# Side-chain substitutions in a minibinder against a CENP-V/GFA domain protein

The binder covers a surface of strands, loops and a short helical stretch on a CENP-V/GFA domain-containing protein from Pseudomonadota. Lysines, arginine and glutamates share this surface with small polar and hydrophobic side chains, and the site extends to the end of the target chain.

Target sequence: MNNLTGSCLCGKVKIQVPDEFDFIGYCHCSECRKWSGSAFAAGGLFDEKDFSITAGEEFVSHYRKSGETELGFCRDCGSSLFSHKLKRGKYIVRLGVLDDVPSQRPNVHIFCASKAPWFDITDQLAHYDELP

The binder has 69 residues and meets the target with three helices and a loop.

Starting sequence: QNVDVDALDRDELYDEINAVAEAVFALLGEPGYAGTQVTGADSASPDEQRRTLRRLLRMLREARREARQ

Folding the sequences together gives this model.
Amino acid sequence: MNNLTGSCLCGKVKIQVPDEFDFIGYCHCSECRKWSGSAFAAGGLFDEKDFSITAGEEFVSHYRKSGETELGFCRDCGSSLFSHKLKRGKYIVRLGVLDDVPSQRPNVHIFCASKAPWFDITDQLAHYDELP
Amino acid sequence: QNVDVDALDRDELYDEINAVAEAVFALLGEPGYAGTQVTGADSASPDEQRRTLRRLLRMLREARREARQ
């Protein structure tokens, strides 16, 4: 299994994730929009055993939004890096922080019922109001 | 027993979505799809999770009806 490298905007934090995602797509839910500061979050889901912070772990801060979900970001530059699903033992990496190109491409839009009203989806990917 | 979806907090919503999704997709013969529902819903707000849970409960009622035929 090949690994992908990612980094925050300032370059202090570096991560490795697998080039094999259980899910890779666009989430339009309200909290993903707030966390990303964008119309959606683009993310790839994988097992926590395959995640590592290879540099700058001391610059990673966390926000616990629930018993299940902990968000990770660089405290120096603010880059949103990942979501950690604690009970399920999974990570979702923000695709935008990857320095390598994944072999998979996003293939679905989820939570489209919460889509930002100022954004139009123009691709031909599958759309779900919540989940498939 | 009826589930009062509006009374559940965020952690209870997670647990209930997990339980209902497991039941739905076991009856449909697609047990692997339960994890997809739970993982996607984990990122969402409580209101979005309530909509997801209501959908899964409707699916469960339909799947149980068809299994009894």

Every structure and outcome here is computed, so each verdict reflects how a modelled interface scores and has not been tested at the bench. Each round applies several substitutions to the parent sequence, the best design so far, and compares the variant with it. Substitutions always refer to the binder, and target residues are identified as such.

## Round 1: D11L + E48K

With D11L + E48K, predicted binding is weaker. In the parent sequence, D11 on helix 1 hydrogen-bonds to the backbone of target G67. E48 on helix 3 lies against target C29 and F111 and hydrogen-bonds to target S30 and S114. The variant cannot be placed reliably, perhaps because neither new side chain can accept hydrogen bonds as a carboxylate does. The parent is kept.

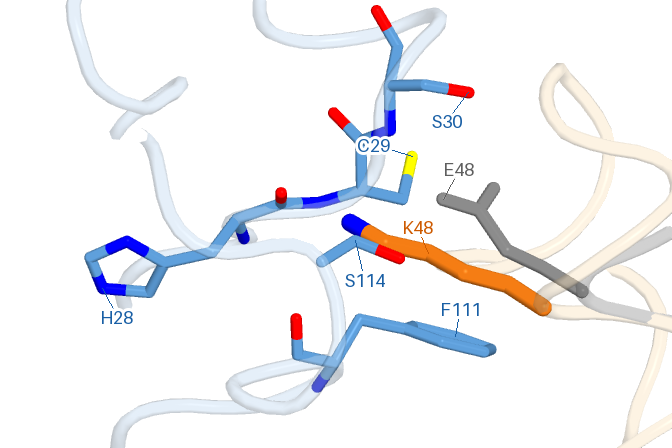
E48K is laid onto the parent's pose, with the old side chain gray, the new one orange, and target C29, S30, F111 and S114 blue. Throughout, dashed lines are the polar contacts of just the one model drawn; the text follows the consensus of the predictions, so the two can differ.

## Round 2: N18L + A41G + E48R

N18L + A41G + E48R lowers predicted affinity and is set aside. Binder N18 has no steady contact to lose, and A41 only grazes target F111 and L131. The variant's pose is uncertain, but arginine seems a poor substitute for the acceptor at position 48, and glycine may also loosen helix 2.

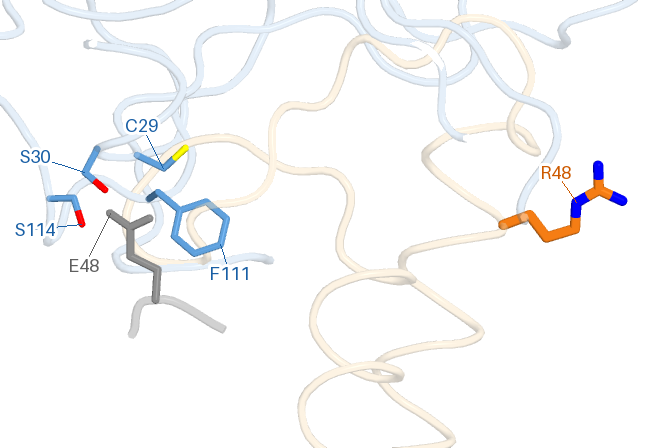
E48R is overlaid on the parent's pose beside target C29, S30, F111 and S114.

## Round 3: R10N + E48S

R10N + E48S is inferior by the score and is dropped. Binder R10, on helix 1, forms a salt bridge with target E31 and rests against target S66. Asparagine lacks its charge, while serine at 48 is probably too short to replace glutamate. No dependable pose emerges to distinguish these explanations.

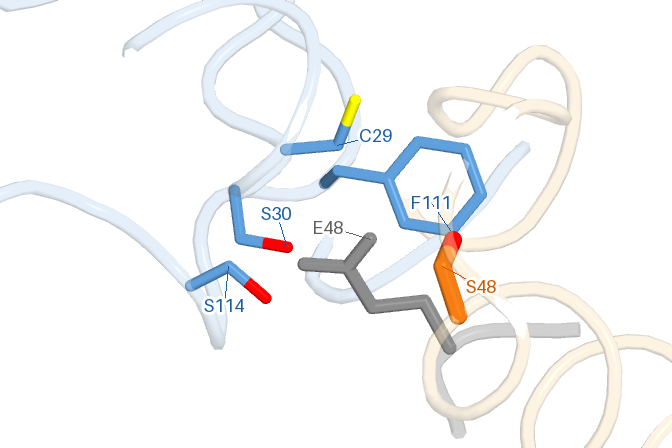
E48S is superimposed on the parent's pose near target C29, S30, F111 and S114.

## Round 4: R10N + V38D

The R10N + V38D variant is expected to be a weaker binder, so the parent stays. It gives up the charge facing target E31 and the valine that touches target R88. Aspartate could in principle pair with that arginine, but the model finds no convincing arrangement of the complex.

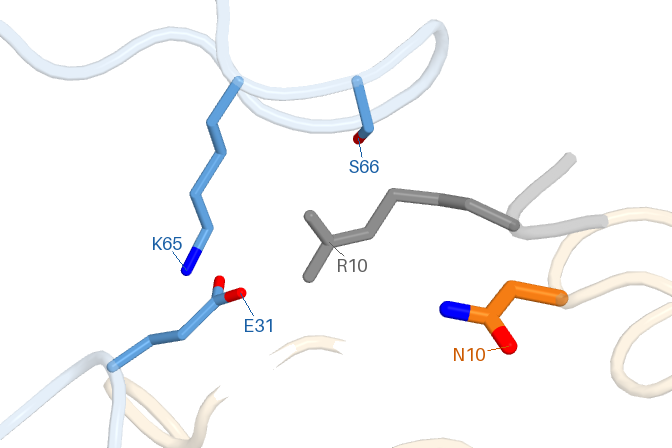
R10N is laid onto the parent's pose beside target E31, K65 and S66.

## Round 5: R10K + D15P

Predicted affinity falls with R10K + D15P, and neither is retained. Lysine preserves the charge at position 10, though with different geometry. Proline removes the carboxylate that pairs with target K87 and may distort helix 1. With the variant's placement unresolved, either change could be responsible.

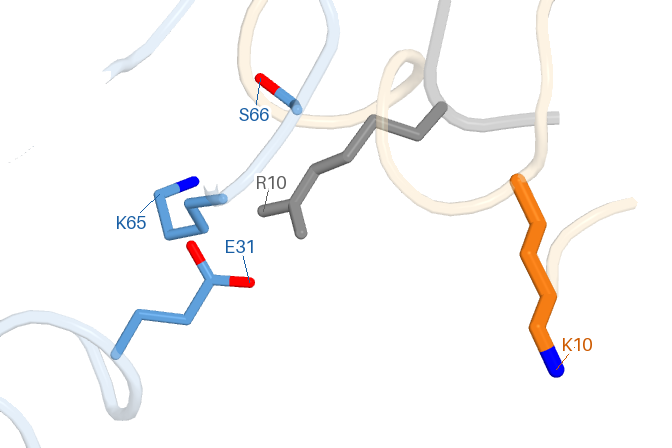
R10K is shown with target E31, K65 and S66.

## Round 6: Q37F + D42S

Q37F + D42S makes predicted binding much stronger. Both positions are on helix 2. Binder D42 holds a negative charge close to target E68, and serine removes that likely repulsion while keeping the backbone hydrogen bond to target T69 and hydrogen-bonding to target K85. At position 37, a hydrogen bond to the backbone of target P132 gives way to packing against that proline.

Nearby, target R88 loses contacts with binder V38 and T39 but gains a hydrogen bond with binder N18. Relief of repulsion is a plausible explanation for the gain, although the substitutions are not tested separately. This variant becomes the parent sequence.

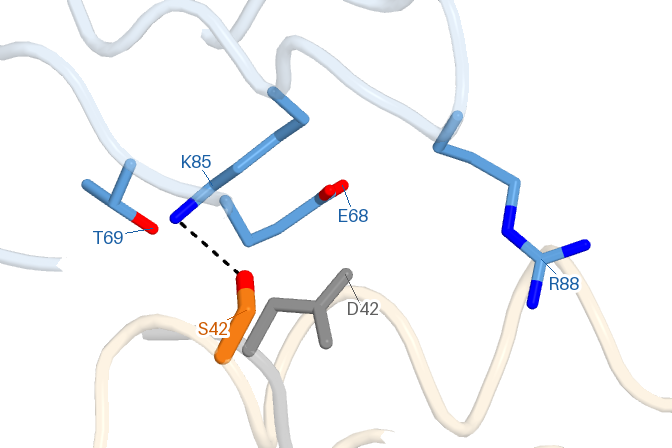
D42S is shown among target E68, T69, K85 and R88.

## Round 7: F37Q + S43E

Predicted affinity rises with F37Q + S43E. Binder S43, at the end of helix 2, hydrogen-bonds to target K85. The longer glutamate forms salt bridges with target K85 and R94, hydrogen-bonds to target S83, and lies against target C32 and I92. Its reach and charge appear to suit this basic site, even though the bridge from binder D15 to target K87 is lost in this model. The restored Q37 still touches target P132. Both substitutions are carried forward.

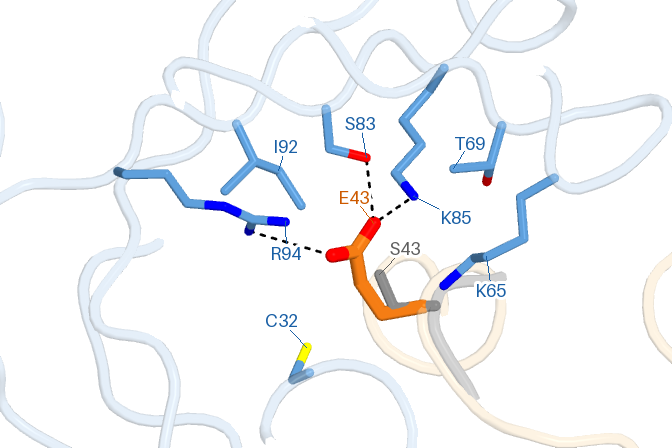
S43E is shown with target C32, S83, K85, I92 and R94.

## Round 8: Q37E + R51K

Q37E + R51K gives weaker predicted binding and is discarded. Position 37 keeps its contact with target P132. On helix 3, R51 hydrogen-bonds to target S114 and forms a salt bridge with target E130, whereas lysine scarcely reaches the latter. Arginine's broad guanidinium group may be what allows one residue to engage both partners.

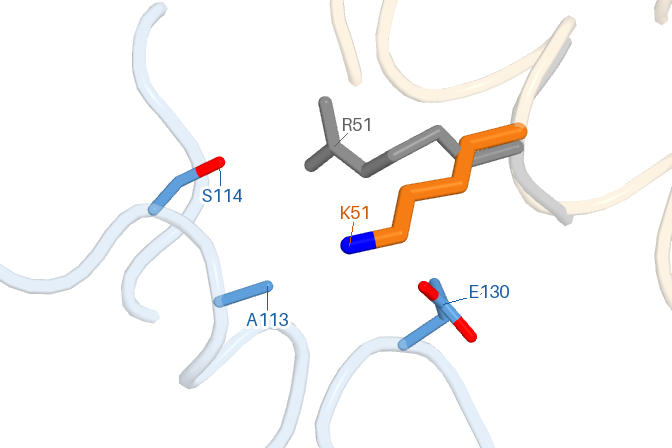
R51K appears beside target A113, S114 and E130.

## Round 9: R10M + Y14R

R10M + Y14R is far inferior by the score, leaving the parent unchanged. Methionine cannot form the salt bridge with target E31, and arginine replaces a helix 1 ring that rests on target E68. A new charge pair there is conceivable, but the variant has no trustworthy pose to support the idea.

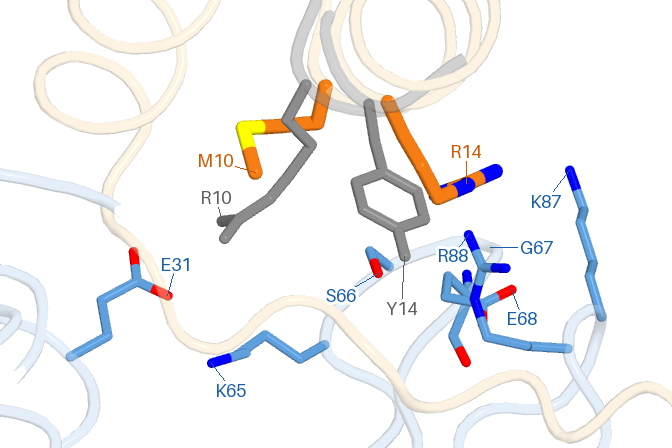
R10M and Y14R are overlaid on the parent's pose near target E31, K65, E68 and K87.

## Round 10: G40L + T52V + R55K

G40L + T52V + R55K is expected to be a stronger binder. Glycine at position 40 of helix 2 hardly meets the target, while leucine reaches target F23, I110 and L131. On helix 3, valine keeps threonine's contact with target E130 and adds target F111 and L131. K55 preserves arginine's hydrogen bond to the backbone of target L131, and binder E22 gains a salt bridge with target R88.

Fuller coverage of the hydrophobic patch probably helps, though no single substitution can be credited. All three enter the parent sequence.

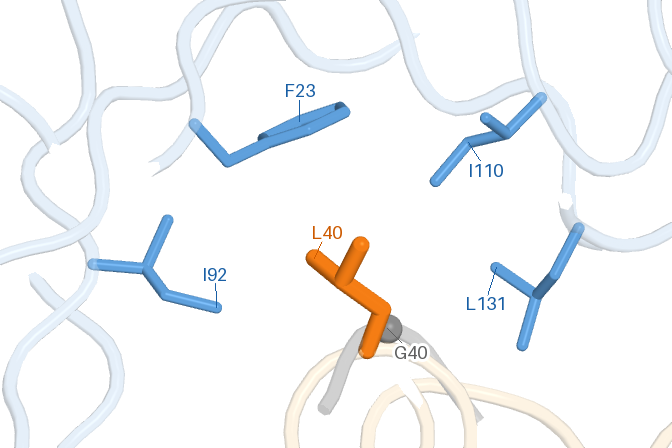
G40L is shown with target F23, I92, I110 and L131.

## Round 11: G35E + E43D

With G35E + E43D, predicted affinity falls sharply, and the parent stands. Binder G35 only brushes target R88, whereas E43 engages target S83, K85 and I92. Aspartate has the same charge but is one methylene shorter, which may put those partners out of reach. The pose is uncertain, and an effect of G35E cannot be excluded.

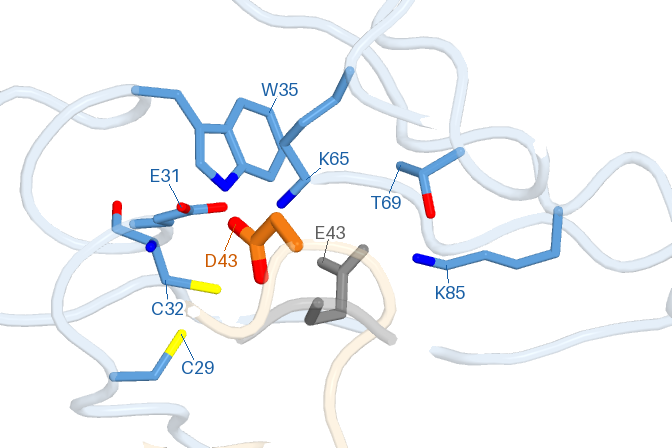
E43D is laid onto the parent's pose near target C32, K65, T69 and K85.

## Round 12: S42E + P46R

S42E + P46R weakens predicted binding and is not adopted. Glutamate adds hydrogen bonds to target S66 and T69, but returns a negative charge to the vicinity of target E68 and loses serine's hydrogen bond to target K85. R46, on helix 3, finds no lasting partner, and binder D11 releases target G67. Added hydrogen bonds need not make a better interface.

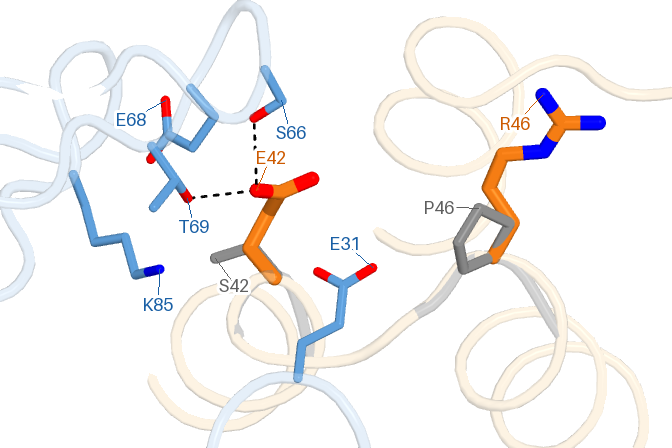
S42E and P46R are shown with target E31, S66, E68, T69 and K85.

## Round 13: R10V + D11N + E43Q

Predicted binding is much weaker for R10V + D11N + E43Q, which is rejected. These substitutions neutralize the binder's salt-bridge partners for target E31 and K85, along with the aspartate bonded to target G67. Glutamine retains glutamate's length, so charge may matter at 43, but the accompanying changes and an unsettled pose limit that inference.

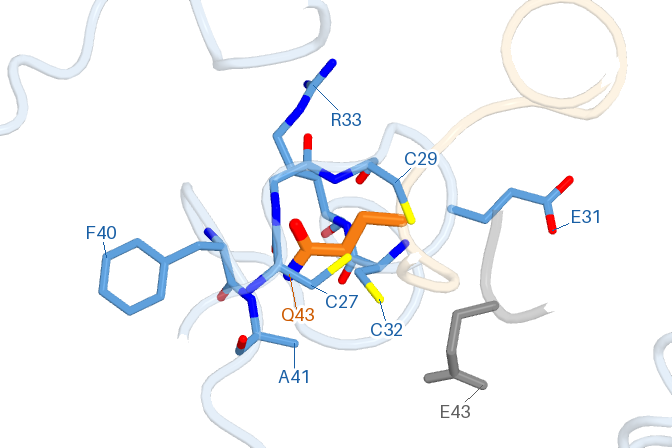
E43Q is superimposed on the parent's pose near target C27, C29, E31 and C32.

## Round 14: R10N + E43Y

R10N + E43Y is expected to be a far weaker binder, and the parent is retained. Asparagine hydrogen-bonds to target K65 but gives up the bridge to target E31. Tyrosine fits against target C32, S83 and I92 and hydrogen-bonds to target R94, yet loses the bridge to target K85. The neutral contacts apparently do not compensate for the charged ones.

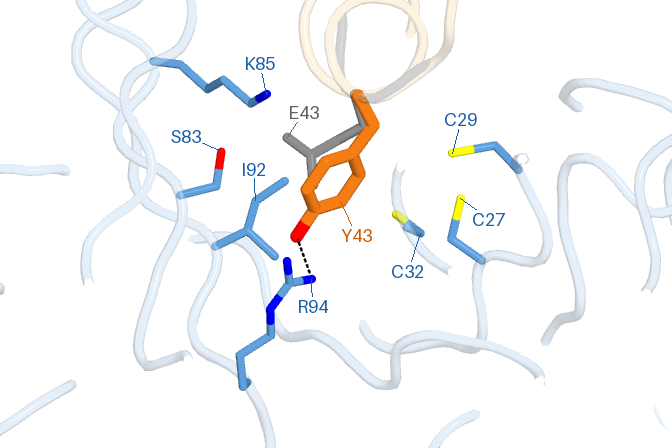
E43Y is shown among target C32, S83, K85, I92 and R94.

## Round 15: R10A + L40F

R10A + L40F is inferior by the score and goes no further. Phenylalanine keeps leucine's partners and adds target L45 and I92, while alanine loses arginine's contacts with target E31 and S66. The bridge from binder E22 to target R88 also disappears. The lost charge pairs may outweigh the extra packing, or the ring itself may fit less well.

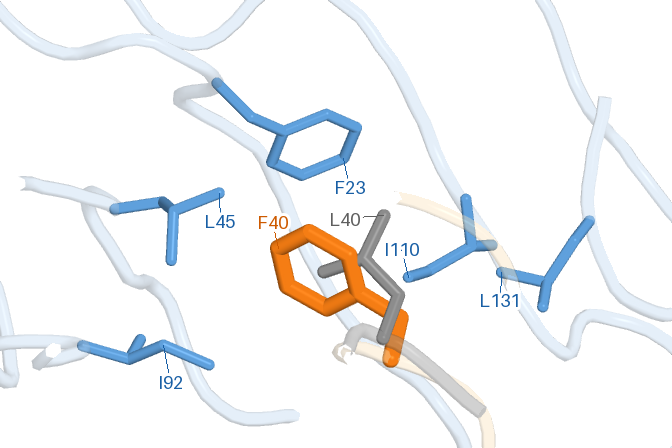
L40F appears with target F23, L45, I92, I110 and L131.

## Round 16: Y33W + S42Y

Predicted affinity drops with Y33W + S42Y, so neither is kept. Tryptophan, on helix 2, settles against target P132. Tyrosine lies against target E68 and K85, but now hydrogen-bonds to the lysine only through the backbone. Binder D11, E22 and T39 lose their respective contacts with target G67, R88 and L45, suggesting that the added bulk shifts the interface.

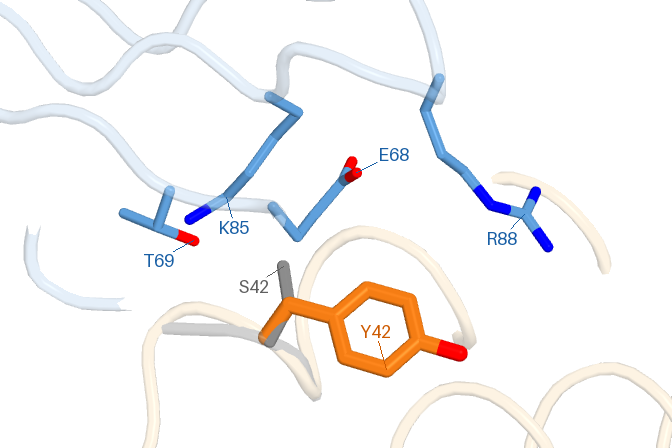
S42Y is shown beside target E68, T69, K85 and R88.

## Round 17: L40F + A41I

L40F + A41I yields weaker predicted binding, and the parent remains. Phenylalanine again reaches target L45 and I92, while I41 takes over the contact with target L131. Binder E22 again loses its bridge to target R88. Both F40 variants fare worse, which hints that leucine is the better size, although each carries a second substitution.

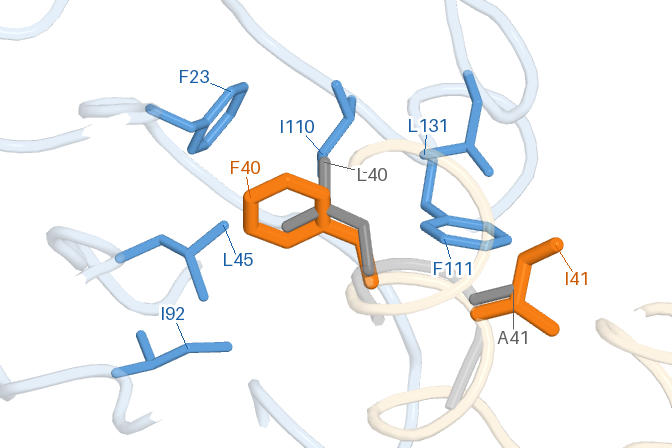
L40F and A41I are shown with target F23, L45, I92, I110, F111 and L131.

## Round 18: E43Y + R51K

E43Y + R51K causes a large fall in predicted affinity and is set aside. Tyrosine contacts target C27, C32 and I92 but lacks glutamate's bonds to target S83 and K85. Lysine touches target E130 without a salt bridge and loses target S114. Every variant replacing E43 falls steeply, which points to that residue as a likely anchor.

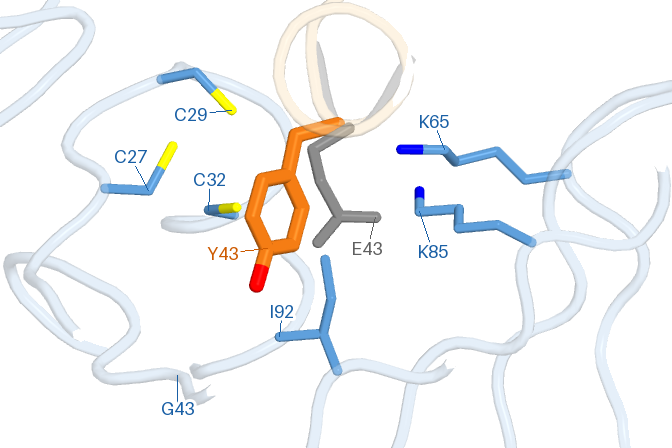
E43Y appears among target C27, C32, K65, K85 and I92.

## Round 19: G35D + T36M + T39L

G35D + T36M + T39L leaves predicted binding about the same. Along helix 2, D35 forms a salt bridge with target R88, M36 meets target D22, F23 and L45, and L39 adds contacts with target R88 and K90. Binder E22 loses its own bridge to that arginine, so one charge pair may simply replace another. The contacts do not explain why the extra packing brings no gain. The parent sequence is kept.

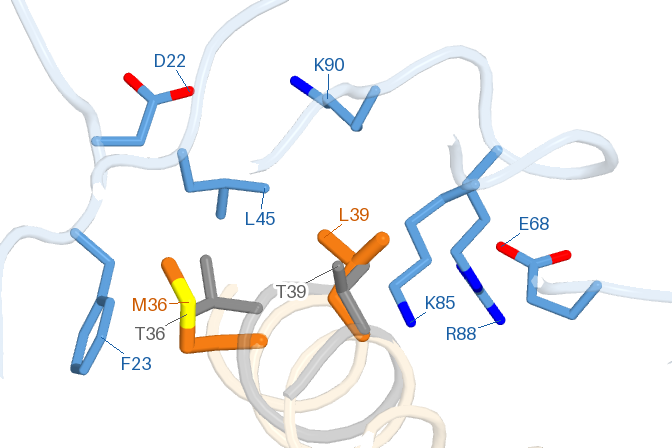
T39L and T36M are shown with target D22, F23, L45, K85, R88 and K90.

## The resulting design: G40L + D42S + S43E + T52V + R55K

The best design in the series comes from round 10, and its predicted binding is much stronger than that of the start. Its interface is modelled with confidence.

Final sequence: QNVDVDALDRDELYDEINAVAEAVFALLGEPGYAGTQVTLASEASPDEQRRVLRKLLRMLREARREARQ

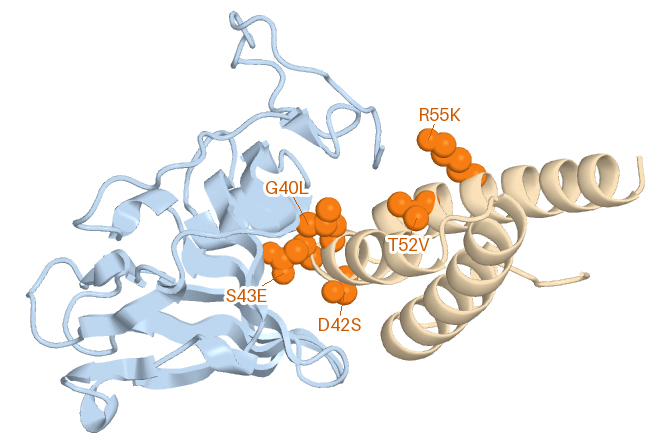
The whole complex shows the target in pale blue and the binder in pale orange, with side chains that differ from the start as orange spheres.

## What this target wants from a binder

Because substitutions are always combined, preferences at single positions are inferences. On helix 2, the predictions favor glutamate at 43, with the length and charge to engage target S83 and K85, and a small, neutral, polar residue such as serine at 42, beside target E68. They also favor moderate aliphatic side chains, leucine at 40 and valine at 52, over the patch formed by target F23, I110, F111 and L131.

Around this center, the predictions favor keeping binder R10 opposite target E31, binder E48 at target S30 and S114, and binder R51 at target E130. Positions 35, 36 and 39 appear more tolerant.

They disfavor acidic or bulky residues at 42, shorter or neutral ones at 43, basic or short ones at 48, lysine at 51, proline within helix 1 and, more tentatively, phenylalanine at 40. Extra packing is generally not favored when it comes at the cost of established salt bridges and hydrogen bonds.